The target was a GNAT acetyltransferase domain-containing protein from Bacillota.

Target sequence: MLFDVDGFYVDLVEYKDLDEIVDVYNSNKNFLMVHLDAYKVDHEWLINDIKDMKEAGFYSCKIIEGPSQKIVGIMDFKLGEETYLSLLMIHDSLKSKGLGNLIFKAFEEYVISQKSKFIKIDVVTNYDKSVFDFWINNGFIRGESIKLSWGEVSLDGISMKKSLN

Starting minibinder sequence: SAMQRELAALARELRRLRRQLRDLAHAYREPGLSDEERAAIQAEIDRVDAEDDRVQARFRALYGILGLEF

Predicted complex (target, then binder):
């Protein structure tokens, strides 16, 4: 277990988790269409993604609701002085209940304990204004325009950064 | 082997079905569609998605038989 908050906890993904993680991705159809130009993902895609992320030095994580032991979200990040948070995704059935904010606040404290001084994210432009507003409300500052790649898809995005001190 | 060739054929079929689903999902999101048009596109999405599920299940079954690892 990497960290926990309010009966939720975050831990590294395991092979037994693949069905539930695929379901989290596939519950987020708009995300998939915008970022991957795809209607759904499968186990083979997820395994390759996890392997690629691990080779790049990322933690591939699951978000678990303790009482049910169900995976309710996923989170990918690479620790450093400037920690890169590449993915925070909540199962669509649980969105708009403040869970994303709850997990992010606990993640902040975790990476501070790991000696991070900044968190960096990249946000696809013209995706969802509420996603951009979420990060602004959590203290991120808009940075430079960038090009993002998700598999074979190239996207316009913006870099955003938060100082942890 | 014959099973490896079948896995390759199933993988190609999955890619075809995923492209079809992607195209249908884009069509569903077009502005100006009537409710009837959206329902028709959704019905086609559901049909192709079910076929994708069947092909994926066959792929996974054969994958395990060959002892191939993730």
């Amino acid at each position: 277990m990497l960290f926990d908050v309010d009966g939720f906890y975050v831990d590294l993904v395991e092979y037994k988790d693949l069905d539930e993680i695929v379901d989290v991705y596939n519950s987020n159809k708009n995300f998939l269409m915008v970022h991957l130009d795809a209607y759904k993902v499968d186990h083979e895609w997820l395994i390759n993604d996890i392997k690629d992320m691990k080779e790049a030095g990322f933690y591939s994580c699951k978000i678990i609701e303790g009482p049910s032991q169900k995976i309710v979200g996923i989170m990918d990040f690479k620790l450093g002085e400037e920690t890169y948070l590449s993915l925070l995704m909540i199962h669509d059935s649980l969105k708009s209940k403040g869970l994303g904010n709850l997990i992010f606040k606990a993640f902040e404290e975790y990476v501070i304990s790991q000696k991070s001084k900044f968190i960096k994210i990249d946000v696809v432009t013209n995706y969802d204004k509420s996603v951009f507003d979420f990060w602004i409300n959590n203290g991120f500052i808009r940075g430079e325009s960038i090009k993002l790649s998700w598999g074979e898809v190239s996207l316009d995005g913006i870099s955003m950064k938060k100082s942890l001190n | 082997s014959a099973m490896q060739r079948e896995l390759a054929a199933l993988a190609r079929e999955l890619r075809r079905l995923r492209r079809q689903l992607r195209d249908l999902a884009h069509a569903y999101r077009e502005p100006g569609l009537s409710d009837e048009e959206r329902a028709a596109i959704q019905a086609e999405i559901d049909r192709v998605d079910a076929e994708d599920d069947r092909v994926q299940a066959r792929f996974r079954a054969l994958y395990g038989i060959l002892g191939l690892e993730f």

All structures and outcomes here were predicted rather than measured, and real binding may differ.

Round 1, I45K in the binder's second helix, drew the call: predicted far worse than the start. I45 had rested against target Y39, and with lysine the binder could not be placed reliably. A charge was probably unwelcome beside that aromatic ring. The starting design remained the incumbent, the best so far.

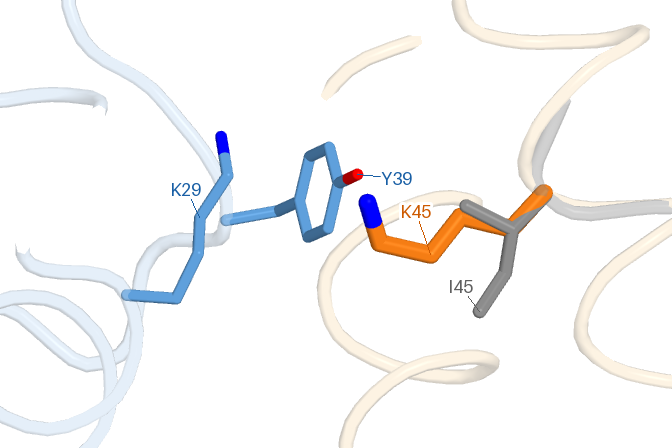
I45K near target K29 and Y39, with the old side chain gray, the new one orange and target residues blue. The close-ups each come from a single predicted structure, whose polar contacts are dashed; the discussion ignores those that don't recur across predictions.

Under round 2's R18F, in the first helix, interaction with the target was predicted to be favoured. R18 had formed a salt bridge with target D42 but sat near the like-charged K40. Phenylalanine lay against target A38 and W45 instead, while binder A11 and L14 gained contact with target E44. Nonpolar packing or relief of repulsion may have helped. R18F was carried forward.

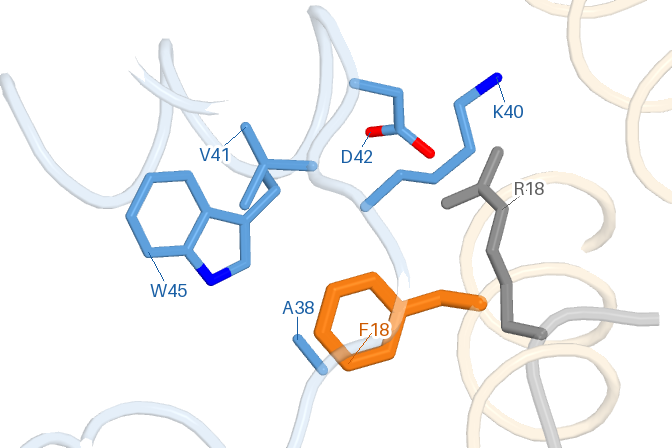
R18F with target A38, K40, D42 and W45.

Round 3 combined A25E and I45V, and modelled affinity was seemingly far lower than the incumbent's. A25 had touched target M33 and Y39, with I45 meeting Y39 from the other helix. No dependable complex emerged. Glutamate may have crowded a nonpolar patch, or valine may have fallen short of the ring.

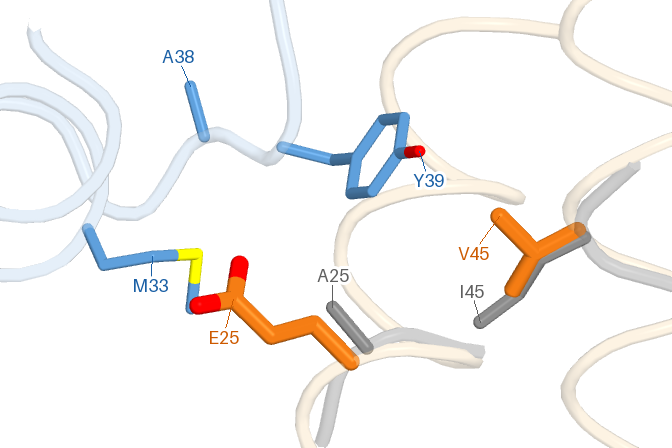
A25E and I45V beside target M33 and Y39.

All told, round 4's R22E was predicted to bind far more weakly. R22, in the first helix, had lain against target D37, and the variant found no convincing placement. Setting one carboxylate beside another plausibly caused repulsion.

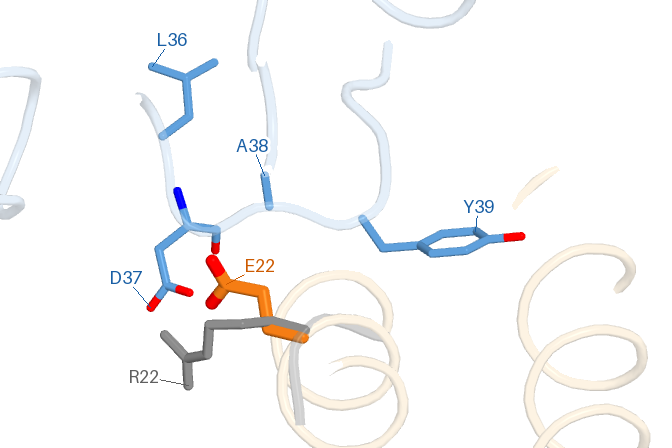
R22E with target D37 and its neighbours.

Round 5 paired D52E with R60K in the second helix, and the variant was expected to bind more tightly than the incumbent. E52 kept the salt bridge to target K40 and added packing against the like-charged D42. K60 kept the salt bridge to target D19 and contact with H43, but lost arginine's backbone hydrogen bond with Y15. Binder E69 now reached that tyrosine. Both substitutions preserved charge while adjusting reach, and neither could be credited alone. Both were kept.

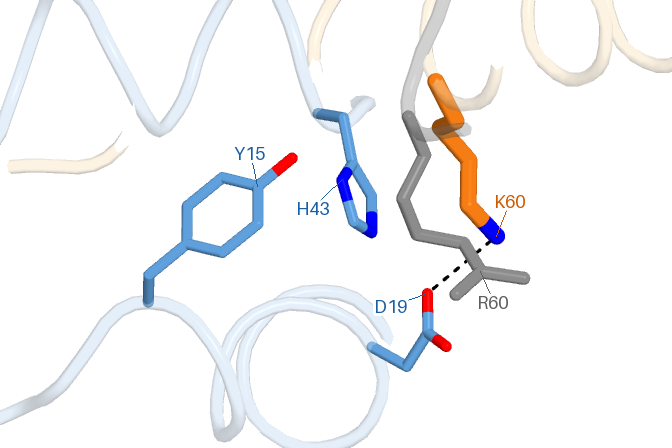
R60K with target Y15, D19 and H43.

Round 6, D49S with E69F, drew the call: predicted worse. At second-helix position 49, serine traded a salt bridge with target K40 for hydrogen bonds. In the binder's tail, F69 lost glutamate's contact with target Y15, and binder Y63 also lost a hydrogen bond to target K51. Any of these losses could have mattered.

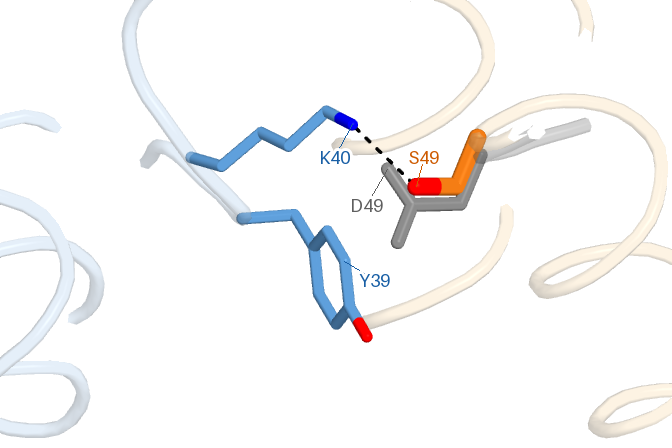
D49S beside target Y39 and K40.

Under round 7's L21K and I45R, the modelled interaction was strongly disfavoured. Both original side chains had touched target Y39 from their respective helices, and L21 had also met target K40. The variant had no trustworthy binding position, probably because positive charges had replaced hydrophobic packing close to a target lysine.

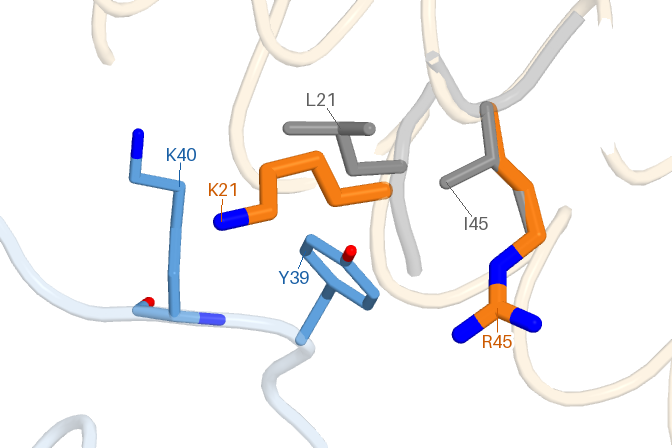
L21K and I45R around target Y39 and K40.

Round 8 brought F59L and F70W, and computed affinity was seemingly lower than the incumbent's. In the second helix, L59 lost phenylalanine's contact with target E44. The terminal F70 had nestled among target E14, Y15, L18 and I50, whereas W70 hydrogen-bonded to Y15 and H43. The binder shifted, and its A11, L14 and R15 all parted from target E44. The new polar contacts apparently did not repay these losses.

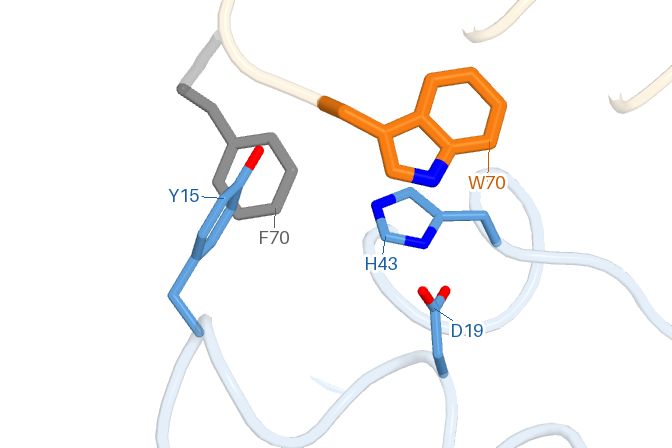
F70W with target Y15, D19 and H43.

All told, round 9's A25R with F59W was predicted to bind far more weakly. A25 had sat against target M33, and F59 against target E44. With both enlarged, no reliable complex was found. Crowding at either site was a reasonable guess.

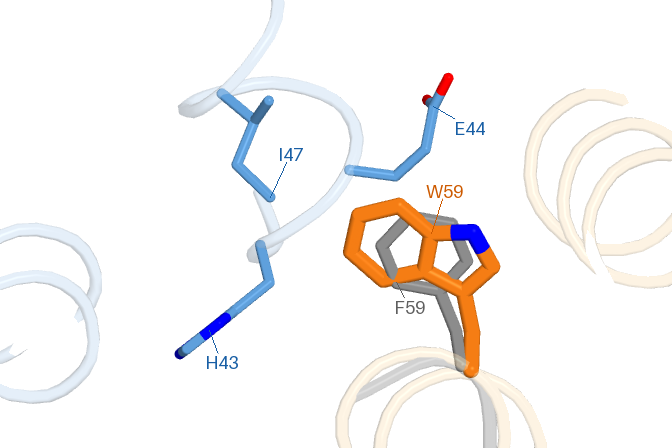
F59W near target H43, E44 and I47.

Round 10's variant, K60E with G64A, was expected to bind far more weakly than the incumbent. E60 hydrogen-bonded to target H43 but forfeited the salt bridge to D19. One helical turn along, A64 lost glycine's glancing contact with target Y15. The first helix again let go of target E44. Charge reversal near an aspartate seemed the likelier cause, though it was not isolated.

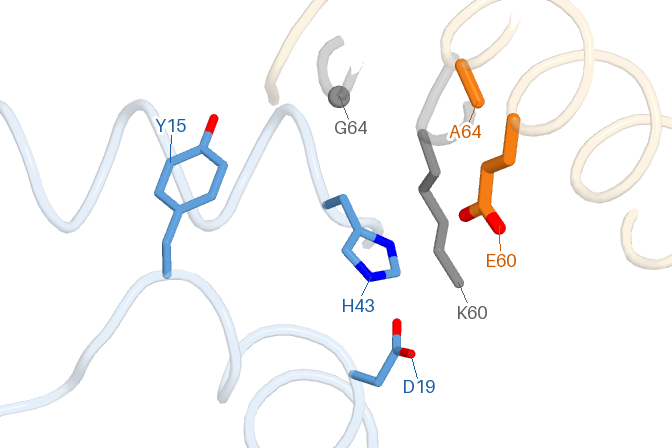
K60E and G64A with target Y15, D19 and H43.

Round 11, A9G with F18R, drew the call: predicted better. Position 9 made no lasting target contact before or after. F18 had touched target K40, V41, D42 and W45. The restored arginine retained D42 and W45 and formed salt bridges to both D42 and E44, without its original closeness to K40. That different arrangement might explain why reversing round 2 now helped, although a contribution from G9 could not be excluded. Both substitutions entered the incumbent.

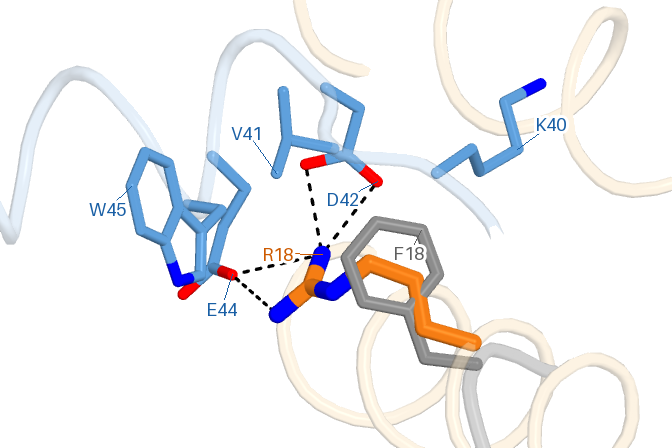
F18R with target K40, D42, E44 and W45.

Under round 12's D53Q, interaction was predicted to be strongly disfavoured. D53 had joined its second-helix neighbours D49 and E52 in pairing with target K40. With neutral glutamine, the binder's position became uncertain, suggesting that the remaining acids could not compensate.

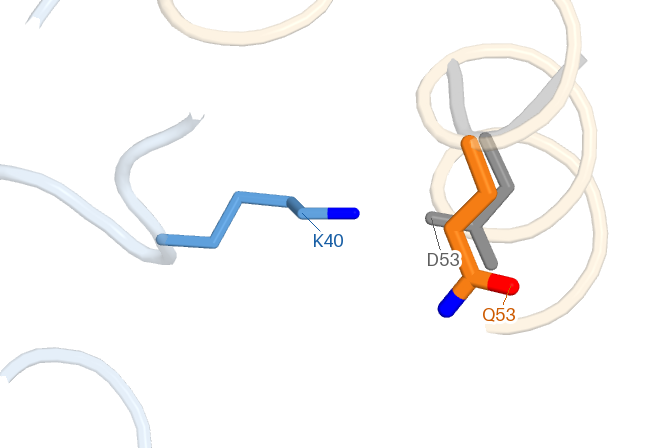
D53Q beside target K40.

Round 13 introduced K60H and E69W, and modelled affinity was seemingly far below the incumbent's. K60 had paired with target D19 and touched H43, while E69 had leaned on target Y15. No credible arrangement remained. Histidine, shorter and mostly neutral, probably could not replace the salt bridge, but the bulky tryptophan may also have interfered.

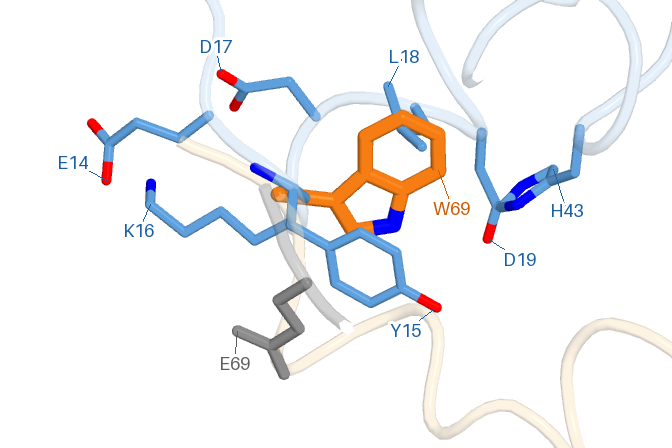
E69W near target Y15 and surrounding residues.

All told, round 14's D49A was predicted to bind far more weakly. Alanine removed a salt bridge to target K40, and the binder could no longer be docked with confidence. Serine had at least kept hydrogen bonds there in round 6, consistent with that milder decline.

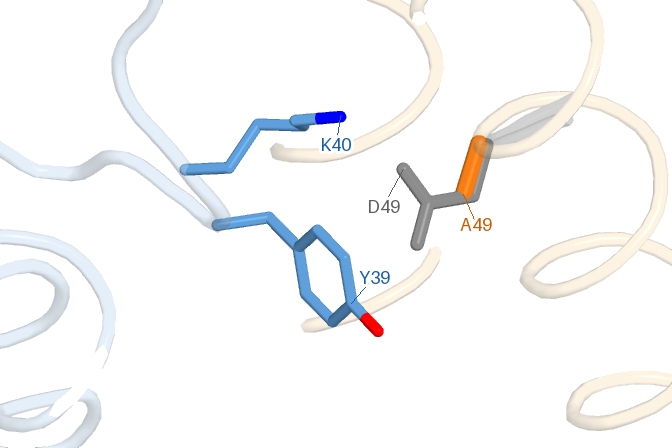
D49A with target Y39 and K40.

Round 15's K60R was expected to bind far more weakly than the incumbent. Lysine had engaged target D19 and H43, and arginine left the complex unresolved. Yet arginine had made those same contacts in the starting design, so the contacts did not explain this result.

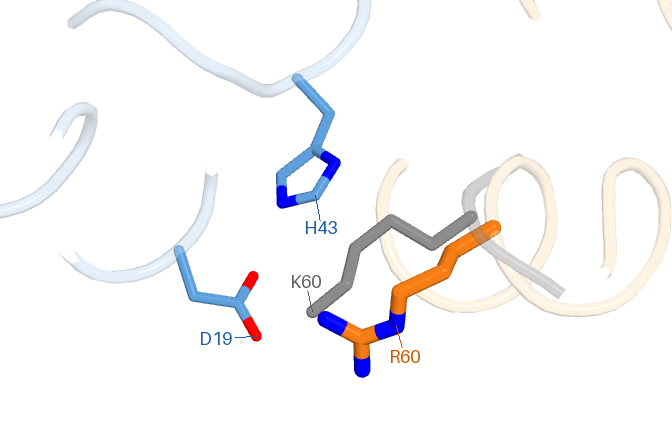
K60R beside target D19 and H43.

Round 16, L21Q with D53H, drew the call: predicted far worse. L21 had packed against target Y39 and K40, and D53 had paired with that lysine's charge. No dependable placement survived. Added polarity at 21 and lost charge at 53 were both plausible causes, the latter echoing round 12.

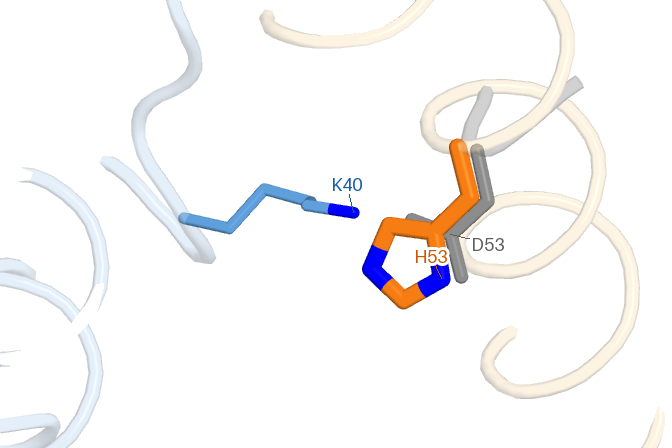
D53H near target K40.

Under round 17's A11P and D49E, the computed interaction was heavily disfavoured. A11 had touched target E44 and D49 had bridged to target K40, but the variant gave no reliable complex to inspect. Proline may have disrupted the first helix, or the longer glutamate may have misplaced its charge.

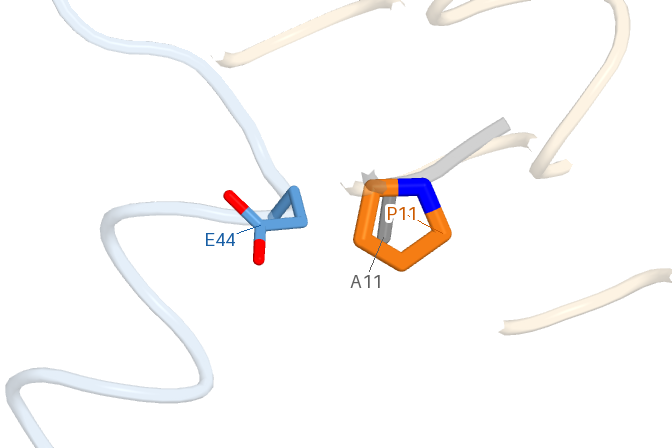
A11P beside target E44.

Round 18 made Q56N and G64E in the second helix, and predicted affinity was seemingly higher than the incumbent's. N56 kept glutamine's contact with target D42 and its hydrogen bond to the H43 backbone, adding packing and a further hydrogen bond with that histidine. E64 lay against target Y15 and hydrogen-bonded to it, where glycine had only grazed it. Binder F70 also gained a backbone-to-backbone hydrogen bond with that tyrosine. Either closer polar fit could have contributed, and both substitutions were kept.

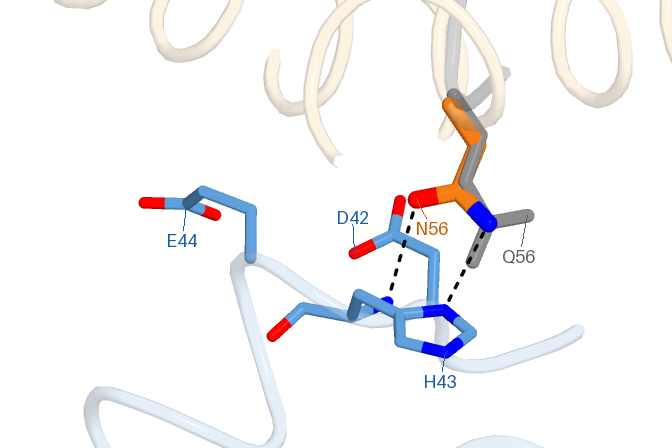
Q56N with target D42, H43 and E44.

All told, round 19's R29I with N56H was predicted to bind far more weakly. R29, in the first helix, had only brushed target M33, and isoleucine made no lasting contact. H56 lost asparagine's hydrogen bonds and scarcely met target D42 and H43, while binder A11 and L14 parted from target E44. Position 56 had more to lose and seemed the likelier cause.

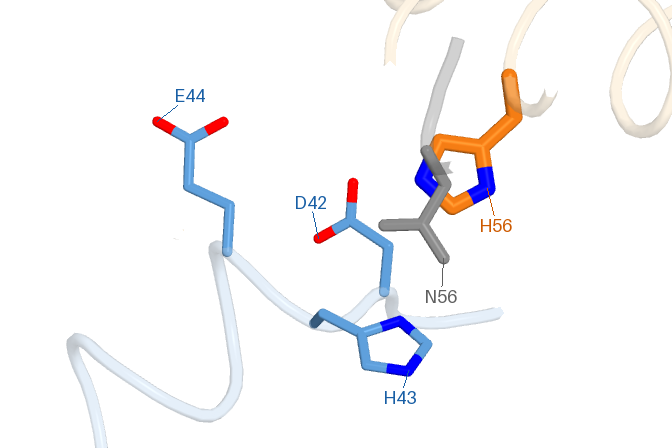
N56H with target D42, H43 and E44.

The best design overall came from round 18 and was predicted to bind far better than the start, with a confidently modelled interface. It carried A9G, D52E, Q56N, R60K and G64E, with position 18 back at arginine.

Final sequence: SAMQRELAGLARELRRLRRQLRDLAHAYREPGLSDEERAAIQAEIDRVDAEEDRVNARFKALYEILGLEF

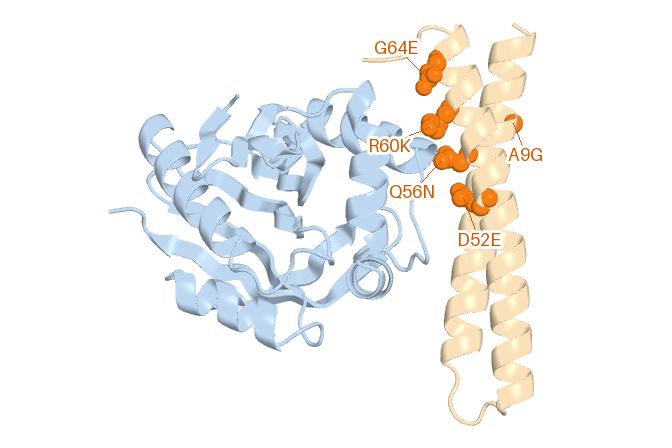
The final complex, with the target pale blue, the binder pale orange and side chains that differ from the start as orange spheres.

Against this target, the predictions favoured an acidic cluster of binder D49, E52 and D53 around target K40. Next to it, they favoured nonpolar L21 and I45 and a small A25 against target Y39. Positive side chains suited the target's acids: binder R22 by D37, K60 by D19, R15 by E44, and R18 between D42 and E44, although phenylalanine had served better at 18 in an earlier background. A short amide at binder 56 fitted target H43, while E64, E69 and F70 gathered around target Y15, and binder F59 covered target H43 and E44. The preferences at these last five positions came only from paired substitutions.

The predictions most clearly disfavoured removing the charge at binder 49 or 53, reversing it at 22, or putting lysine at 45. Paired substitutions also argued against polar residues at 21, large charged ones at 25, histidine at 56 and proline in the first helix. Matching charge was not always enough, since even arginine in place of K60 was predicted to weaken binding sharply.